# Shaping a minibinder against a MarR-type protein

The target, an HTH marR-type domain-containing protein, had this sequence: MQSVDPDEGAQTVHRLRALAVELNLLGAEFAQLHGLHTTDLRALICILDADRAGLVATPGWLGSQLGINSASVTALLDRMEKADLIRRDRDADDRRRSLLAVTPRAVDLGRTFFGPLIDRTASVLDDFDAPERATISRFLDGVNRAVTVERQAGAQRTDGAESRSRTRRAGDPA

The starting design was a 64-residue minibinder: GEEERERLKRESREESERYLKELLEEGKISSSRAQVLRMSVRDYQEYDPDGGLEALERFYERLR

This is the structural model for those sequences.
């Protein structure tokens, strides 16, 4: 296996960044149209993806996914429940936590947002054969894992700095 | 009427529960996942009274 030219690696990152910007703008426009906070839309997508994967979503898990604190998660879930986008129920197997379920309205909202994007993406994929589509999927999965690792490394550095600061009590009121 | 609507909801939930029990016994889902699915079926039945897990799965799986 040949090592990637640094210029090609940088160009790939720039393409990914440009795509991320477009997806963020698309999401922001959709959220605004439907009276949602951008973070609410991100939360909805996370929960829909977990449901599609057969995974269980909880407030703690959601906070980790979004990189926000528990107070922010509570406010977000309150808004989403009021908007009839989610349900919460205490986990019968662990009453210390709640389980999150999306409503039919949330699924329909997600369909309205992603349907056209899926259709356009499917048209793009028609230009590729099955082995090429498998390679694309492998690449996207690999980049996702790499970004996740980088986010975790950054979170660990922040936790270490925060712990040292708390230990010194240097201006941390509580 | 209203009595028939409630009967359809009950029958569909009973069918869904039988299926969930099979999945649980086979170790294919966790009990917490089964709880989430029961929550989703009840919400979906306000939309479609005789809808159950199969109808819900079709509705949720296709985001188009």
């Amino acid at each position: 296996m040949q090592s990637v030219d640094p210029d090609e690696g940088a160009q790939t990152v720039h393409r990914l960044r440009a795509l991320a910007v477009e997806l963020n703008l698309l999401g922001a426009e959709f959220a605004q149209l439907h009276g949602l906070h951008t973070t609410d839309l991100r939360a909805l997508i996370c929960i829909l993806d977990a449901d599609r994967a057969g995974l269980v979503a909880t407030p703690g898990w959601l906070g980790s996914q979004l990189g926000i604190n528990s107070a922010s998660v509570t406010a977000l879930l309150d808004r989403m429940e009021k908007a009839d986008l989610i349900r919460r129920d205490r986990d019968a197997d662990d009453r210390r936590r709640s389980l999150l379920a999306v409503t039919p309205r949330a699924v329909d909202l997600g369909r309205t947002f992603f349907g056209p994007l899926i259709d356009r993406t499917a048209s793009v994929l028609d230009d590729f054969d099955a082995p090429e589509r498998a390679t694309i999927s492998r690449f996207l999965d690999g980049v996702n894992r790499a970004v996740t690792v980088e986010r975790q490394a950054g979170a660990q550095r922040t936790d270490g700095a925060e712990s040292r600061s708390r230990t010194r009590r240097a201006g941390d009121p509580a | 009427g209203e009595e028939e609507r409630e009967r359809l909801k009950r029958e569909s939930r009973e069918e869904s529960e039988r299926y969930l029990k099979e999945l649980l016994e086979e170790g294919k889902i966790s009990s917490s996942r089964a709880q989430v699915l029961r929550m989703s079926v009840r919400d979906y039945q306000e939309y479609d009274p005789d809808g159950g897990l199969e109808a819900l799965e079709r509705f949720y799986e296709r985001l188009r």

The site centred on target strands carrying Asp89, Leu99, Ala101 and Val102. Around them lay a charged loop with Asp91, Asp93 and Arg97, a helix and loop running from Asp51 to Val56, and a helix bearing Pro104 and Val107. The binder met this surface mainly with its second helix, helped by its third. All structures and binding outcomes here were computed, and none was measured.

Each round mutated the working design, meaning the best one found so far.

## The second and third helices

Round 1 combined S31K, S32W, Q35K and F59D, and the variant was expected to be a far weaker binder than the start. The binder's Ser31, Ser32 and Gln35 had hydrogen-bonded to the charged loop and adjoining strand, while Phe59 had rested against the target's Pro104, Val107 and Arg111. Afterwards the binder could not be placed reliably. Crowding and lost polar contacts were plausible causes, but no single mutation could be blamed.

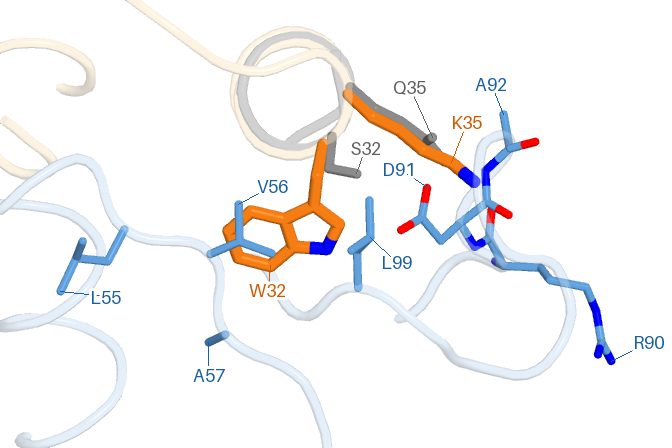
S32W and Q35K are laid onto the earlier pose near target Val56, Asp91 and Leu99, with old side chains gray, new ones orange and target residues blue. In every panel, a dashed line is a polar contact in that particular model; the text goes by what most predictions agree on, which may be fewer bonds.

Round 2 made R62T in the third helix, and predicted binding fell steeply. Arg62 had made no lasting contact with the target, yet the threonine variant had no dependable pose. The contacts did not explain this.

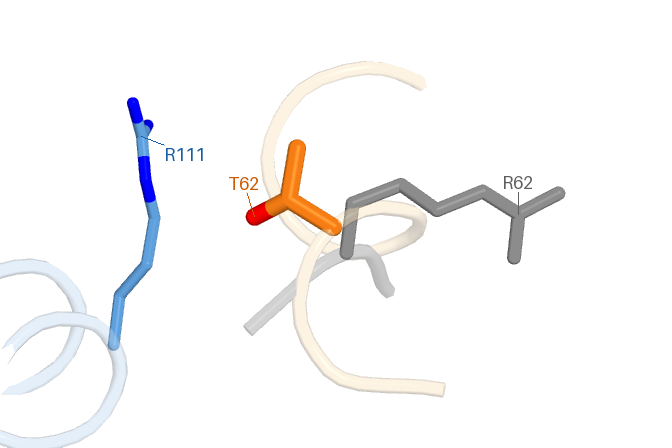
R62T is shown near target Arg111.

Round 3 reversed a charge on the second helix with R42E, giving what was expected to be a much weaker binder. Arg42 also lacked a steady partner, and the variant's placement was uncertain. Extra negative charge might have suited this aspartate-rich site poorly, though no contact showed it.

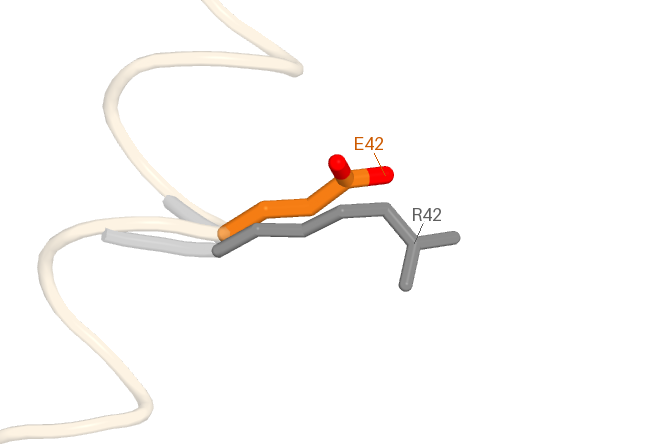
R42E is laid onto the earlier pose, with no target residue close enough to draw.

Round 4 brought together S31Y, R33Y, F59D and L63A, and a far weaker binder was predicted. The binder's Arg33 had formed a salt bridge with target Asp51, and Leu63 had only grazed target Arg111 and Gly115. With these replaced, along with the hydrogen-bonding Ser31 and hydrophobic Phe59, no convincing complex emerged. The four effects could not be separated.

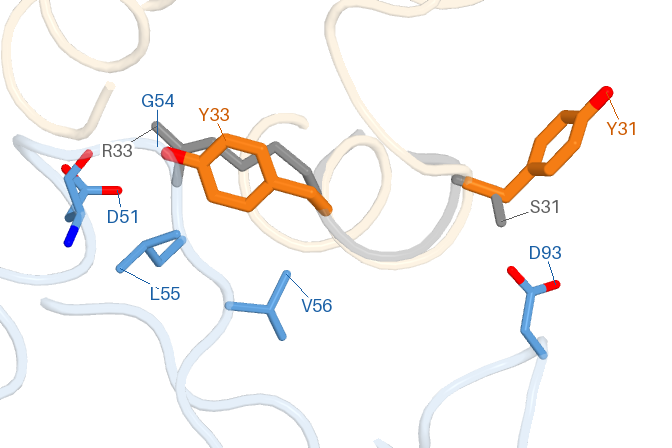
R33Y and S31Y are laid onto the earlier pose beside target Asp51, Gly54 and Asp93.

## Beside the target's Arg87

Round 5 lengthened an acid on the second helix with D43E, leaving expected binding about the same. Asp43 had made a salt bridge with target Arg87 and touched Pro104. Glutamate kept the bridge and met target Thr103, but also approached the like-charged Asp84, perhaps cancelling any benefit. The start remained the working design.

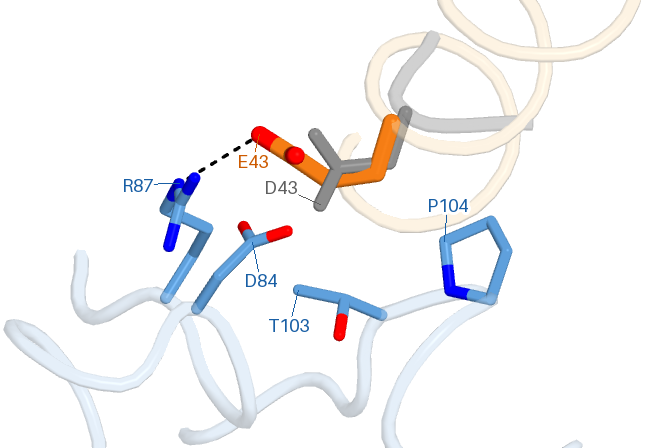
D43E is shown among target Asp84, Arg87, Thr103 and Pro104.

Round 6 shortened the same side chain with D43A, and this variant was expected to be a stronger binder. Alanine gave up the salt bridge but sat against target Arg87 and Thr103. Elsewhere, binder Met39 reached target Leu99, and binder Ser40 hydrogen-bonded to the backbone of target Val102. The binder's Gln35 and Tyr60 lost touch with target Asp89 and Val107, respectively. A charged group is costly to strip of water, and this bridge may not have repaid that cost. D43A entered the working design.

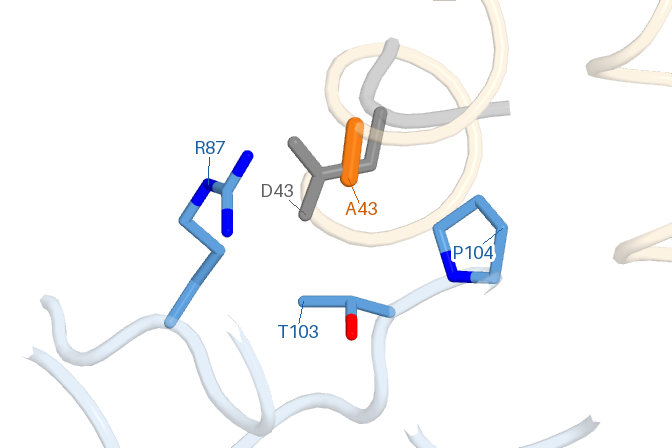
D43A is shown against target Arg87, Thr103 and Pro104.

## The target's strands and Asp51

Round 7 tried Q35M on the second helix, and the prediction was a weaker binder. Glutamine had hydrogen-bonded to the backbone of target Arg90 and Ala92. Methionine lay against target Asp91, Ala92 and Leu99 but could not replace those bonds. Their loss probably mattered more than a new salt bridge between binder Arg62 and target Asp51.

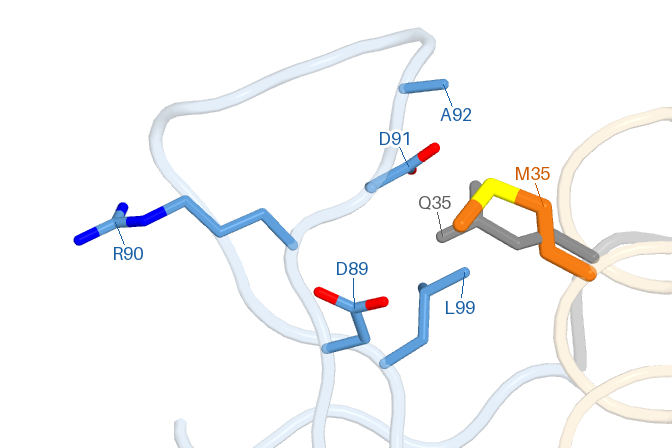
Q35M is shown beside target Arg90, Asp91, Ala92 and Leu99.

In round 8, S40R made no appreciable difference to predicted binding. Midway along the second helix, arginine traded serine's backbone hydrogen bond to target Val102 for packing there and a salt bridge with target Asp51. Binder Gln35 regained target Asp89, and binder Leu63 met target Gly54. The exchange appeared roughly even, and serine stayed.

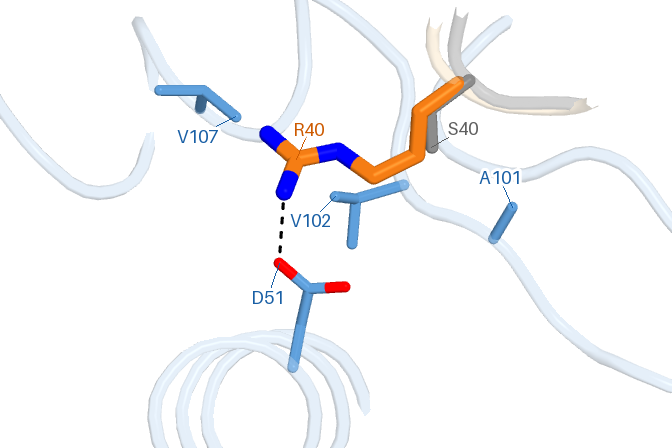
S40R is shown with target Asp51, Ala101 and Val102.

Round 9 changed the second helix with S31D, R33N, Y44F and E46D, and the result was expected to bind much more weakly. The pose shifted. Asp31 put a negative charge beside target Asp93, where serine had made a hydrogen bond, and Asn33 exchanged the salt bridge with target Asp51 for a bond to the Gly54 backbone. Phe44 still touched target Pro104, and Asp46 preserved a bridge to target Arg87. That made the first two mutations the likelier causes, although neither was isolated.

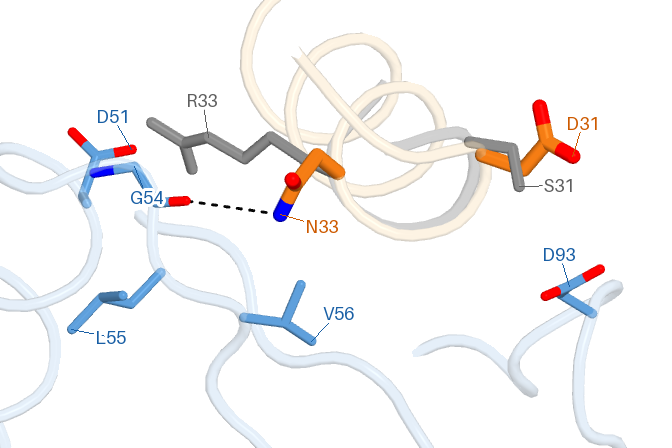
R33N and S31D are shown near target Asp51, Gly54 and Asp93.

Round 10 introduced M39E, and modelled binding weakened sharply. From the middle of the second helix, Met39 had spread across target Arg87, Arg88, Asp89, Leu99 and Ala101. The glutamate variant found no reliable placement, plausibly because it brought a negative charge onto a partly hydrophobic surface next to Asp89.

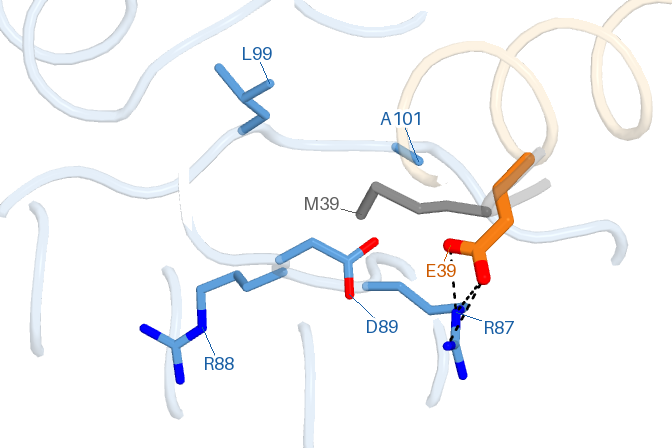
M39E is shown with target Arg87, Asp89, Leu99 and Ala101.

Round 11 made R33L alone, producing an expected far weaker binder. Leucine touched target Gly54 and Val56 but lost arginine's salt bridge and backbone hydrogen bond to Asp51. Further along, binder Ser40 and Ala43 let go of target Val102 and Arg87. Arginine's polar contacts seemed to help seat the whole helix.

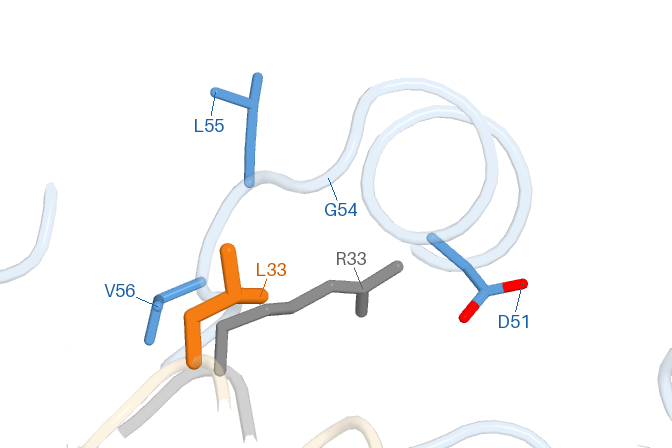
R33L is shown beside target Asp51, Gly54 and Val56.

## From the target's Ala101 to Pro104

Round 12 combined E15I, S16M, A43M and F59L, and a stronger binder was expected. Positions 15 and 16, on the first helix, had no steady target contact before or after. Phe59 by now only brushed target Asp51, and Leu59 had no lasting partner. Met43 kept alanine's contacts and extended to target Ala101 and Pro104. Binder Gln35 recovered its bond to target Asp89, while Met39 and Ser40 lost their gains from round 6. Fuller packing by Met43 was the most visible explanation, but the other mutations could have contributed. All four were carried forward.

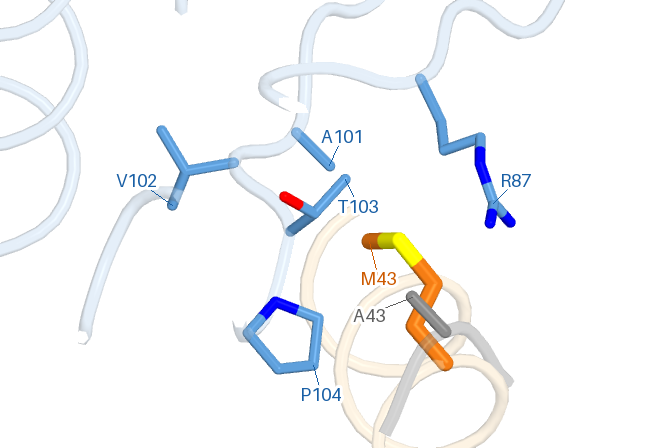
A43M is shown against target Arg87, Ala101, Thr103 and Pro104.

Round 13 repeated S40R in this new working design, and expected binding was essentially unchanged. Where serine now had no steady partner, arginine bridged to target Asp51 and lay against Ala101 and Val102. Ordering and dehydrating the long side chain may have offset those contacts. It was not kept.

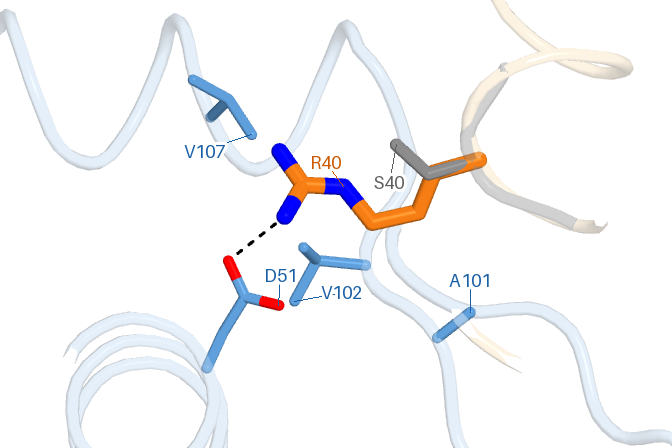
S40R is shown near target Asp51, Ala101, Val102 and Val107.

Round 14 tested M43W, which was predicted to give a much weaker binder. Methionine had fitted among target Arg87, Ala101, Thr103 and Pro104, whereas tryptophan left the complex poorly defined. Its rigid rings were probably too bulky for that space.

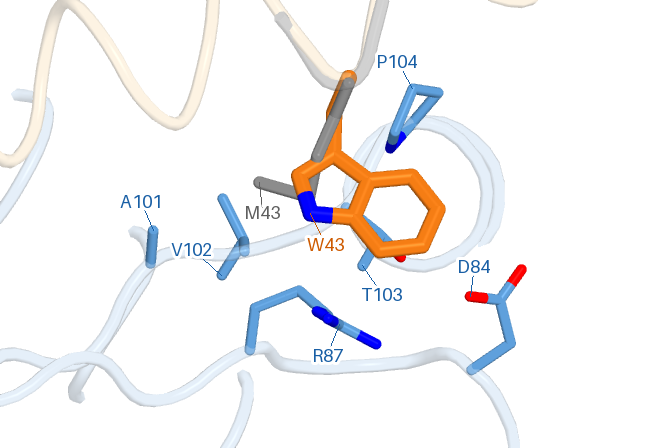
M43W is shown among target Asp84, Arg87, Ala101 and Pro104.

Round 15 restored the original residue with M43D, and a far weaker binder was expected. Methionine's packing was removed, and no trustworthy pose remained. The starting design had accommodated aspartate, so context mattered, but the result agreed with round 6 in suggesting that this position preferred a modest nonpolar side chain to an acid.

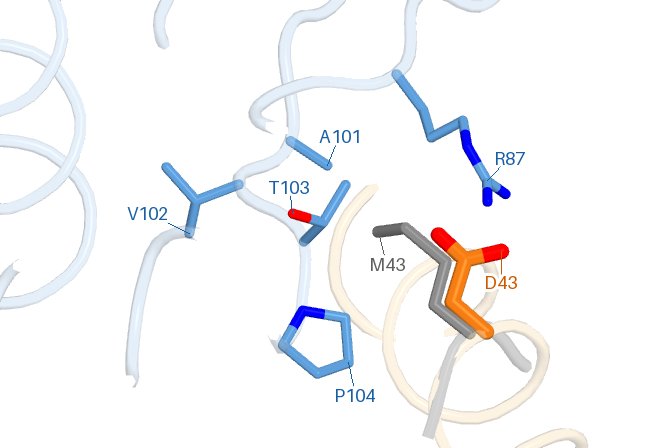
M43D is laid onto the earlier pose beside target Arg87, Ala101 and Pro104.

## The edges of the interface

Round 16 returned to the charged loop with Q35R, and predicted binding dropped greatly. Gln35 had hydrogen-bonded to target Asp89 and the backbone of Arg90 and Ala92, but the arginine variant could not be positioned with confidence. Nearby acids did not make a positive charge welcome. Together with the lysine and methionine variants, this suggested that both glutamine's length and its amide mattered.

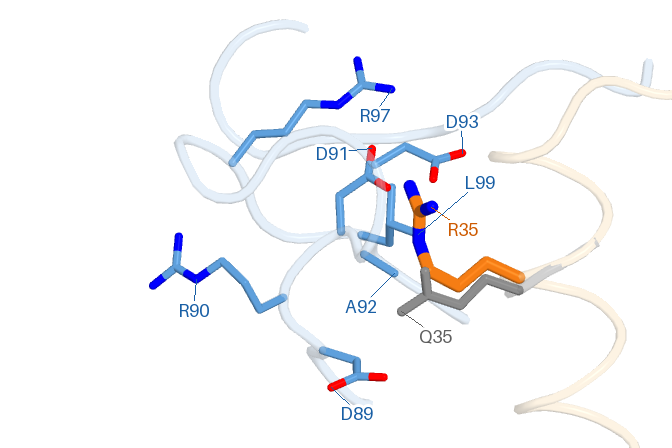
Q35R is laid onto the earlier pose near target Asp89, Arg90, Ala92 and Asp93.

Round 17 removed a hydroxyl with Y47F, and the variant was expected to bind more strongly. Toward the end of the second helix, tyrosine had touched target Pro104, while phenylalanine also reached Val107 and Asp108. The pose shifted, so that binder Arg33 moved its backbone hydrogen bond from target Asp51 to Gly54. Binder Arg33 and Val36 settled against target Val56, as Ser32 withdrew from Val56 and Leu99. Without its hydroxyl, the ring may have sat more comfortably on the target's helix. Y47F joined the working design.

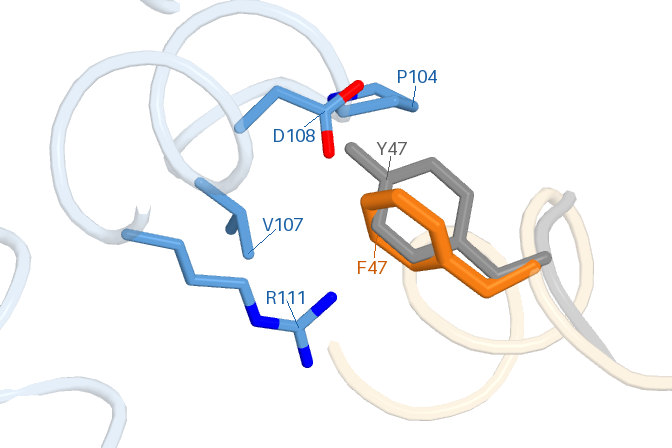
Y47F is shown with the old binder laid onto the new pose, beside target Pro104, Val107 and Asp108.

Round 18 changed the neighbouring residue with E46V, and the expectation was a much weaker binder. Glu46 had leaned on target Pro104, and with valine no pose was convincing. Valine's short, branched side chain might have missed that contact or destabilized the helix.

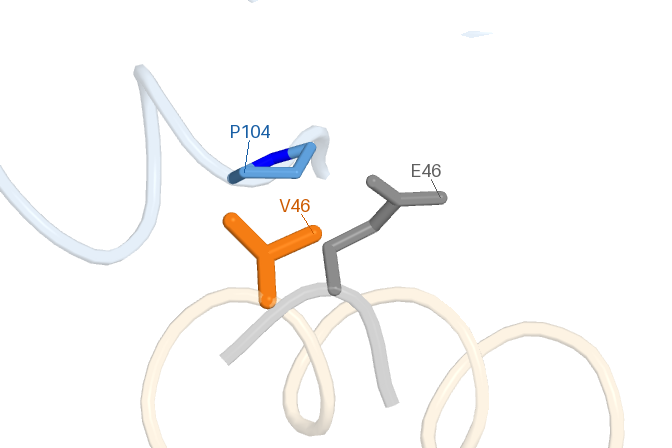
E46V is shown beside target Pro104.

Round 19 placed R62Y in the third helix, and this variant was expected to bind far more weakly. Arginine had only skimmed target Ala53, and tyrosine held no steady contact. The pose nevertheless shifted, undoing the round 17 rearrangement of binder Ser32, Arg33 and Val36. As with threonine, direct contacts did not explain the loss, which suggested an indirect role for Arg62.

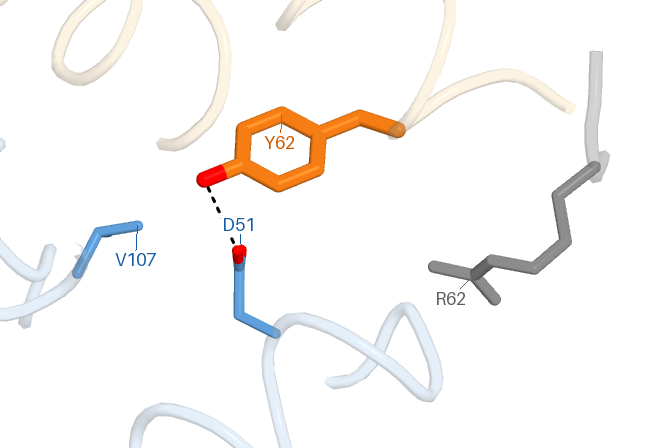
R62Y is shown with the old binder laid onto the new pose, near target Asp51 and Val107.

## The whole interface

The best design came from round 17 and was expected to be a far stronger binder than the start, with a confidently modelled interface. It differed from the start by E15I, S16M, D43M, Y47F and F59L.

Its sequence was: GEEERERLKRESREIMERYLKELLEEGKISSSRAQVLRMSVRMYQEFDPDGGLEALERLYERLR

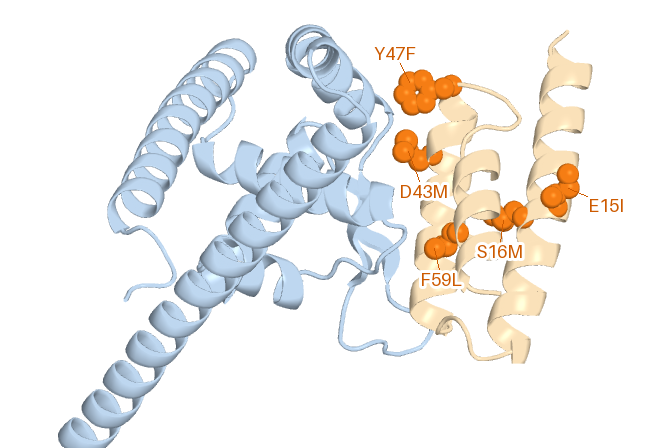
The final complex is shown with the target pale blue, the binder pale orange and the side chains that differ from the start as orange spheres.

The predictions favored an interface carried by the binder's second helix, beginning with polar side chains. Ser32 hydrogen-bonded to target Asp91 and Arg97, Arg33 to the Gly54 backbone, and Gln35 to Asp89 and the nearby backbone. Further along, the hydroxyls of binder Ser40 and Tyr44 met target Asp51.

Over the target's strands and Pro104 helix, they favored nonpolar side chains: Val36 against target Val56 and Leu99, flexible methionines at binder positions 39 and 43, and phenylalanine rather than tyrosine at 47.

They disfavored acids at binder positions 39 and 43, tryptophan at 43, valine at 46, and every tested replacement of Arg33 or Gln35. An added salt bridge from position 40 brought no expected gain. They also favored keeping the binder's Arg42 and Arg62, whose replacements carried a large predicted cost even though neither had a firm hold on the target.